Researcher: The target is GTP cyclohydrolase 1 from Alphaproteobacteria: MDLCEGGLAADVNYSGTASLCGSRSRPNDADIERAVSILISATGDDPMREGLVGTPERVARAWREWFGGYAIDPATLLTRTFGEALEYQDTIMLRAIPLTSTCEHHLAPITGFAHVAYRPASRVVGISKLSRLVDAFARRLQLQERLTRQIGQTLEDVLKPRGVAVVIEASHGCMSGRGVRQHGVSMVTHCWLGEFNDDQQLRRDLLAALPLGGTGR

The starting nanobody, numbered sequentially along its chain, is: QVQLVESGGGLVQAGGSLRLSCAVSGRTDNIGHVGWFRQAPGKEREFVAGIIWSQNIKYVADSAKGRFTISRDNAKNSVYLQMDSLKPEDTALYYCAAEDLSITDIRDVDDDFDYWGQGTQVTVSS

A model of the two together, with the target as the first chain:
Amino acid sequence: MDLCEGGLAADVNYSGTASLCGSRSRPNDADIERAVSILISATGDDPMREGLVGTPERVARAWREWFGGYAIDPATLLTRTFGEALEYQDTIMLRAIPLTSTCEHHLAPITGFAHVAYRPASRVVGISKLSRLVDAFARRLQLQERLTRQIGQTLEDVLKPRGVAVVIEASHGCMSGRGVRQHGVSMVTHCWLGEFNDDQQLRRDLLAALPLGGTGR
Amino acid sequence: QVQLVESGGGLVQAGGSLRLSCAVSGRTDNIGHVGWFRQAPGKEREFVAGIIWSQNIKYVADSAKGRFTISRDNAKNSVYLQMDSLKPEDTALYYCAAEDLSITDIRDVDDDFDYWGQGTQVTVSS
Repeated sequence: MDLCEGGLAADVNYSGTASLCGSRSRPNDADIERAVSILISATGDDPMREGLVGTPERVARAWREWFGGYAIDPATLLTRTFGEALEYQDTIMLRAIPLTSTCEHHLAPITGFAHVAYRPASRVVGISKLSRLVDAFARRLQLQERLTRQIGQTLEDVLKPRGVAVVIEASHGCMSGRGVRQHGVSMVTHCWLGEFNDDQQLRRDLLAALPLGGTGR
Repeated sequence: QVQLVESGGGLVQAGGSLRLSCAVSGRTDNIGHVGWFRQAPGKEREFVAGIIWSQNIKYVADSAKGRFTISRDNAKNSVYLQMDSLKPEDTALYYCAAEDLSITDIRDVDDDFDYWGQGTQVTVSS
């Protein structure tokens, strides 16, 4: 998200006006707490009852954590690399990366797992960087397909590998807690780049290695 | 906790060979990369070679290519650095390091390697 587009493109400090970018600054904790209290009241419950009186403050703190991904430039997670020449050219993969995100439509949770793989050309990153890359994009308001593509494209752009594969299997709160209440339903999305886009057997081999079809794995 | 113990350092003449060993013990089920680093007097610590524990994928720095080989012995939970055609410039304290995959929190500052050994000295005489 470009916070300075659409009238906030310049951080102009005019006397008598806030910067147009500054009008998009994050609310403080007090504003967030007030908004949460209003939402509690909208349920019909009492926001002052003992179990709820502290809830606005807890949610405000959790909110900053849940959406901390906006403060991270995901490409920077991949800049330190190891090995300038590889002796072995197979697929590096981290499976079952825990995924928690928030669907932008109803702010409902997206929960599940990401599987991230690449076939290096010359650069290798720490395996934990794959988890952190997923977290950086997941800790935002998201669509599962966009999240999948953002992870894959970032790997492609920074590492320039021979191929990238990203597979996300996740459940959406609006399917399990609203509407038809279908538990166990998950959505699977894919991003295939380079050799994974060109070679169907590579895609089949990768998918066969994944623990799909379960909410825990 | 993971513990790393290096061995195999020593004094060797230029052109000679040494084999360093890194014994990996403790909870090894979440190890990612295991790598060798070295630090010469007055210089910054630099990467030498690494291996992805579970996938046995190996990689080396340009300064080590063709001369150093990394390998893993699964039975002994050990990682080896075979150093051939040694040069005086290879003189350094060599460290083994390991990545802990169970540390997954997003953070501002992060080392790629969470565990470090005490180091083993390699001295190459001319």

Modeller: All structures and outcomes here are predictions, with no binding measurements behind them.

Researcher: The first step changes the binder by Q55R and I106Y. How does it fare?

Modeller: It underperforms badly in silico. Q55 originally hydrogen-bonds to the backbone of target T91 and M93, while I106 rests against target I72, D135, A136 and R139. Larger side chains may not fit, but the variant has no reliable pose to inspect. The start remains the parent sequence.

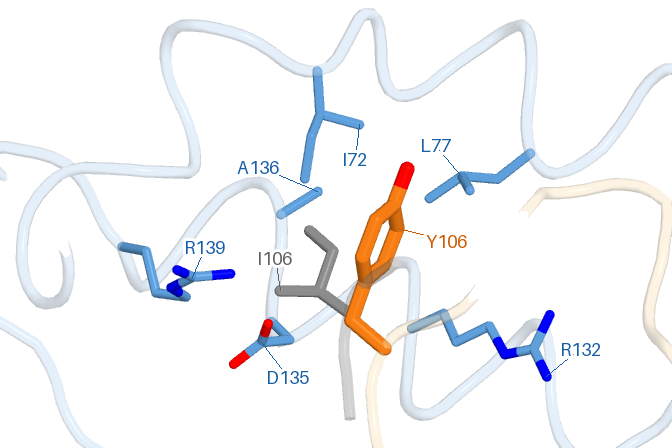
I106Y, old side chain gray and new orange, with target residues including I72, D135 and R139 in blue. Here and below, any dashes link polar atoms that lie close in one sampled model; a bond that most other predictions lack is treated as absent in the text.

Researcher: What about I57L, K58W and Y59M?

Modeller: They are far inferior by the score. In the parent sequence, I57 meets target I92, Y59 meets target F82, and K58 grazes target L86 and E87. Reshaping these side chains may spoil the hydrophobic fit, though the new placement is uncertain.

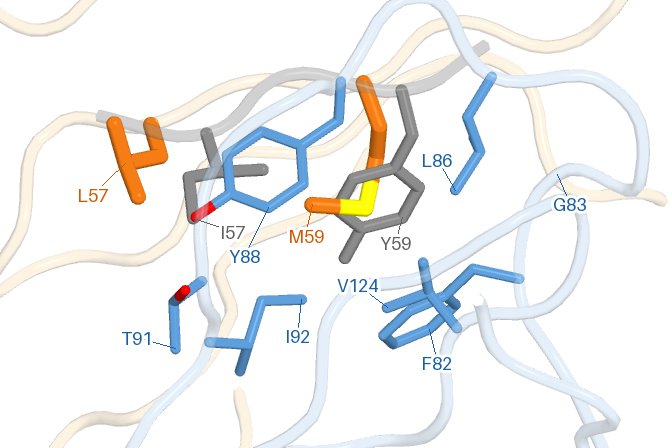
Y59M and I57L near target F82, L86 and I92.

Researcher: And H33N with V109P?

Modeller: This pair outperforms the parent sequence in silico and is carried forward. N33 stays against target G126 and I127, without histidine's hydrogen bonds to the target backbone. Where valine had no stable contact, P109 touches target L77, and its backbone hydrogen-bonds to target K129. Binder F37 also gains target F82. Proline may stiffen CDR3 helpfully, but neither change is isolated.

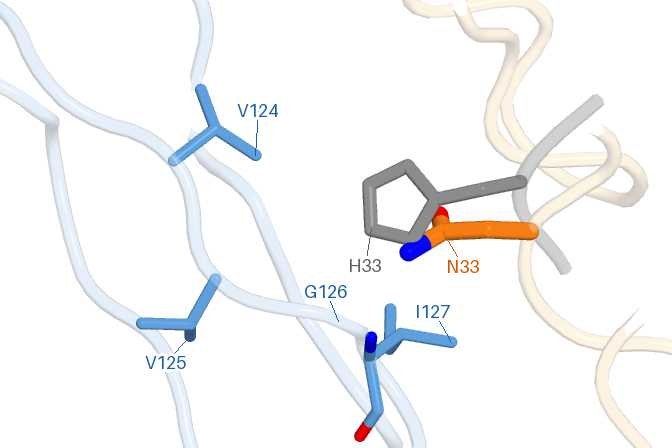
H33N beside target V125, G126 and I127.

Researcher: What do N33Y and P109I do at those same positions?

Modeller: They underperform heavily in silico, leaving no dependable pose. Tyrosine may crowd target G126 and I127, where N33 fits, and isoleucine lacks the ring constraining the loop beside target L77.

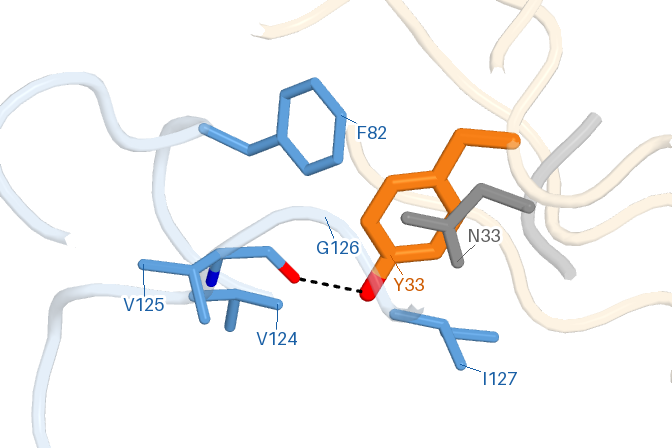
N33Y near target F82, G126 and I127.

Researcher: How about Q55G and D111A?

Modeller: By the score, far inferior. Glycine removes the amide that bonds to the backbone of target T91 and M93. D111 bonds to target R132 through its own backbone, which alanine could preserve, but no credible pose emerges to confirm that.

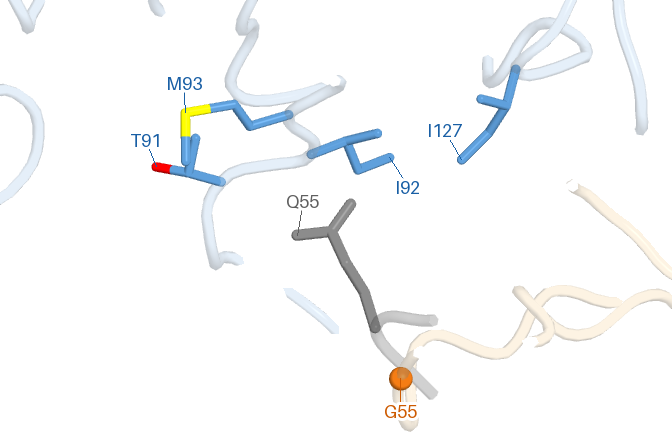
Q55G beside target T91, I92 and M93.

Researcher: The next step combines Y59A, I106V and D112S.

Modeller: It underperforms by a wide margin in silico. A59 loses tyrosine's packing with target F82 and V124, and V106 keeps target I72 but loses R139. S112 touches target K129 but lacks aspartate's salt bridges to it and to target R80. New contacts elsewhere, including a salt bridge from binder D114 to target R132, apparently cannot compensate.

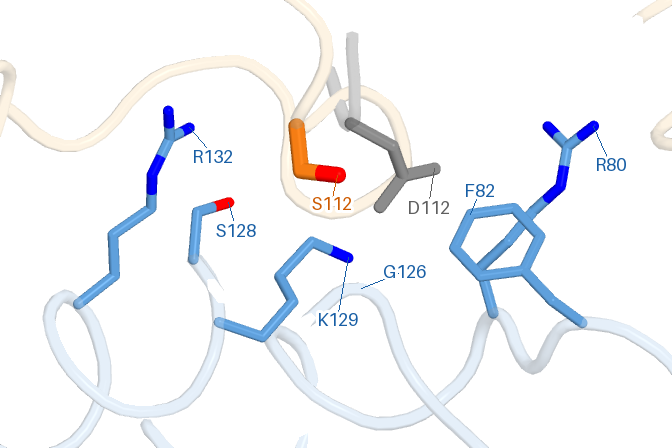
D112S among target R80, F82 and K129.

Researcher: What happens with K58R and D111R?

Modeller: The result is superior by the score and becomes the parent sequence. R58 keeps the backbone pairing with target L86, adding packing there and a salt bridge to target E87. R111 retains its backbone bond to target R132, although it brings like charges together. The gains at 58 plausibly outweigh that repulsion.

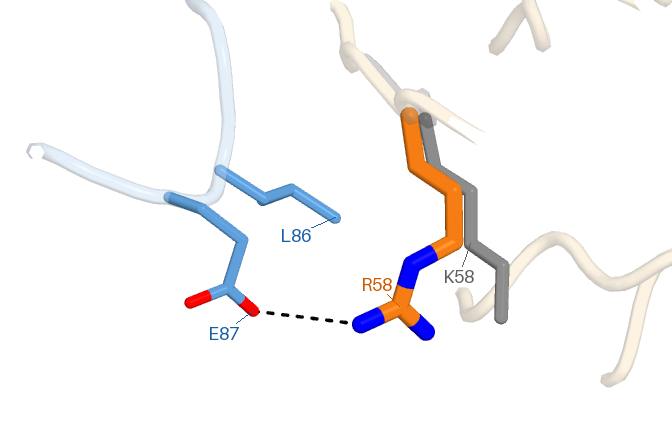
K58R with target L86 and E87.

Researcher: And N30S, N56G and R107Y?

Modeller: Together they outperform the parent sequence in silico, and all are kept. Positions 30 and 56 make no lasting target contact before or after. Neither does R107, but Y107 lies against target G68 and hydrogen-bonds to target R139. A flat ring with a polar tip suits that spot, though the other changes may contribute indirectly.

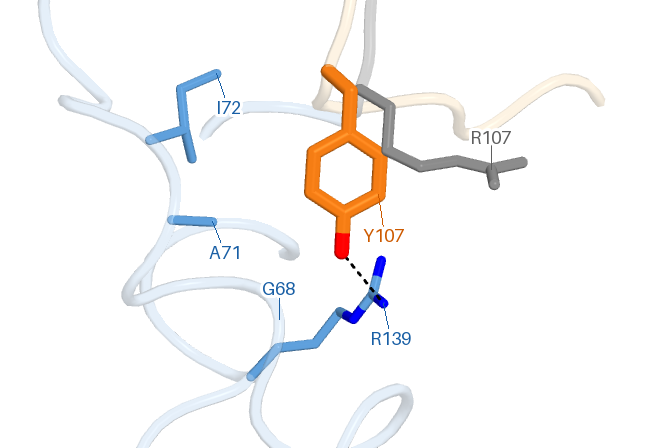
R107Y near target G68, I72 and R139.

Researcher: What follows from E99V, T104M and I106R?

Modeller: The variant is far inferior by the score and cannot be placed reliably. Valine cannot reproduce E99's hydrogen bonds at target I127 and S128. Arginine at 106 would put positive charge where isoleucine meets target R132 and R139. T104 only brushes target D135, so methionine's effect is unclear.

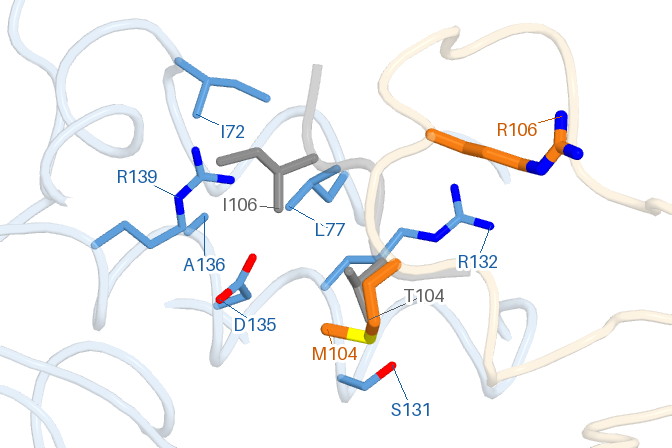
I106R and T104M, laid onto the earlier design's pose, near target R132, D135 and R139.

Researcher: How do Y107S and P109A compare?

Modeller: They underperform in silico. S107 loses target G68 and R139 and merely skims target I72. A109 hardly reaches target T76, L77 or K129, all of which proline engages. Both smaller residues seem to leave this surface poorly covered.

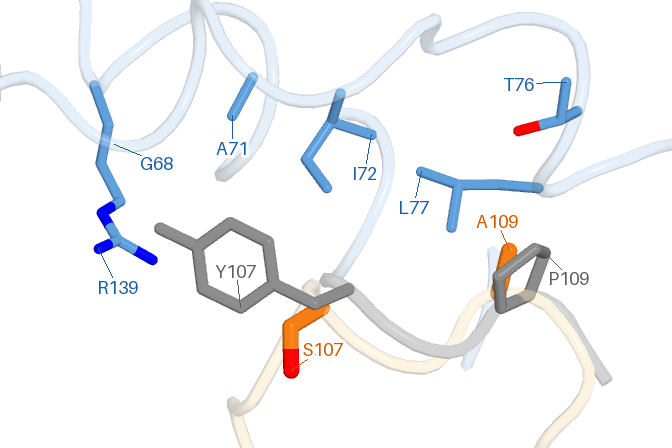
P109A and Y107S with target G68, T76, L77 and R139.

Researcher: And I52T with Y107N?

Modeller: That pair is greatly inferior by the score. T52 keeps target I127 but loses I92, while N107 lacks tyrosine's contacts with target G68 and R139. Binder P109 also slips off target T76 and L77, suggesting that the disturbance spreads along CDR3.

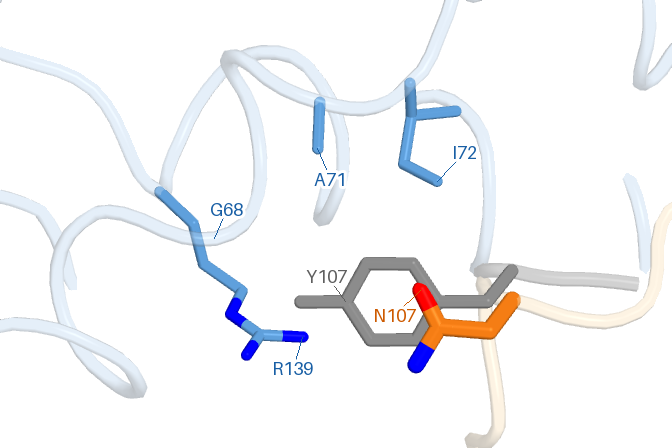
Y107N near target G68, I72 and R139.

Researcher: What about G32V and N33R in CDR1?

Modeller: In silico, they underperform severely. V32 packs against target I127, which glycine only grazes. R33 reaches target F82 but gives up the packing and hydrogen bond that N33 now makes with target I127. Binder L101 loses that residue too, so the added bulk may displace neighbours.

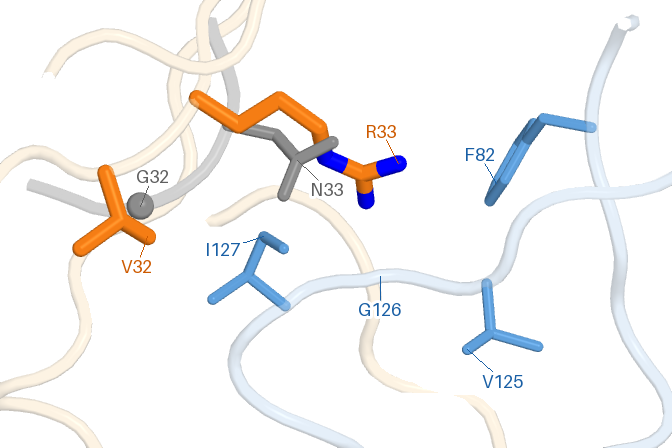
N33R and G32V beside target F82, G126 and I127.

Researcher: Next come E99L and P109H.

Modeller: They are far inferior by the score, with no trustworthy pose. Leucine, like valine earlier, lacks the carboxylate that bonds to target I127 and S128. Histidine replaces the compact proline against target T76 and L77. Either loss could be responsible.

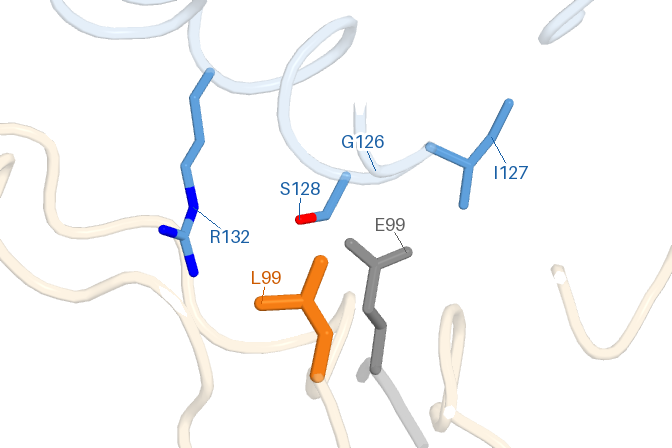
E99L near target G126, I127 and S128.

Researcher: What of I57P, I106L and R111I?

Modeller: This step underperforms sharply in silico, and its pose is unresolved. Proline may distort CDR2 where I57 meets target D90 and I92. Leucine branches differently from I106, which fits the target helix from R132 to R139. R111 bonds through its backbone, so contacts say little about replacing it.

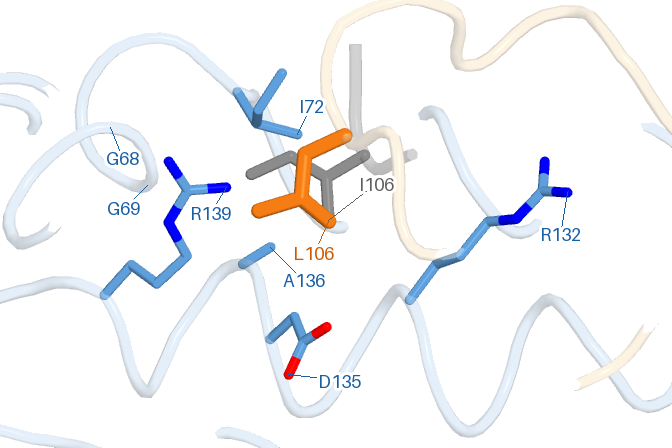
I106L beside target R132, D135, A136 and R139.

Researcher: And I57G with D110Y?

Modeller: By the score, they are much inferior. Y110 trades a backbone bond to target R80 for packing on target T76 and L77 and a bond to target D73's backbone. Meanwhile G57 loses target D90 and I92, and binder R58 and V60 let go of target L86. Those losses around CDR2 may outweigh the new contacts.

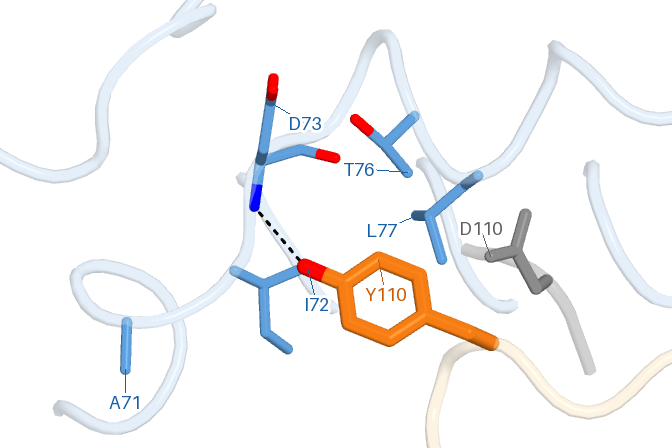
D110Y, with the old binder laid onto the new pose, near target D73, T76 and L77.

Researcher: How do I52L and D110N fare?

Modeller: They underperform greatly in silico. L52 retains target I127 but loses I92, as threonine did. N110 touches target R80 without aspartate's backbone bond. Shape and charge may both matter, but these modest contact differences don't fully explain so large a drop.

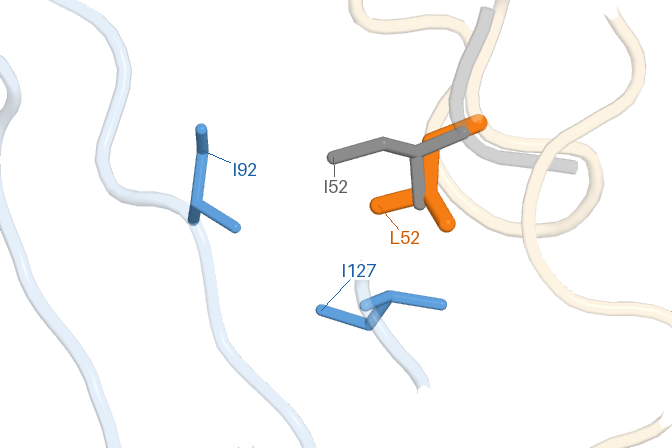
I52L with target I92 and I127.

Researcher: Which design is best overall?

Modeller: The one carrying N30S, H33N, N56G, K58R, R107Y, V109P and D111R. It far outperforms the start in silico, with moderate confidence in its predicted interface: QVQLVESGGGLVQAGGSLRLSCAVSGRTDSIGNVGWFRQAPGKEREFVAGIIWSQGIRYVADSAKGRFTISRDNAKNSVYLQMDSLKPEDTALYYCAAEDLSITDIYDPDRDFDYWGQGTQVTVSS

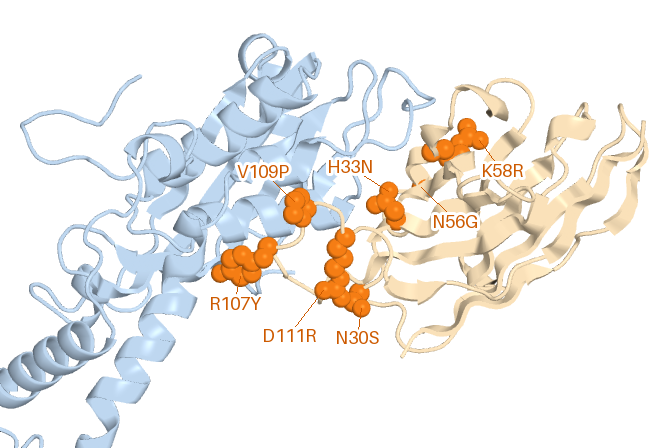
The final complex, target pale blue and binder pale orange, with side chains that differ from the start as orange spheres.

Researcher: What does this target want from a binder?

Modeller: The predictions favor aromatic binder residues at 37, 47, 59 and 113 around target F82, and isoleucines at 52 and 57 against target I92. They favor a compact N33 beside target I127, with Q55 and E99 hydrogen-bonding to the target backbone. Opposite charges pair binder D112 with target R80 and K129, and binder R58 with target E87. Along the target helices, the preferred binder residues are a branched I106, an aromatic Y107 and a rigid P109.

They disfavor bulk at 33, losing the acids at 99 and 112, shrinking 107, and even leucine at 52 or 106. Because every step combines changes, each single-position preference remains an inference.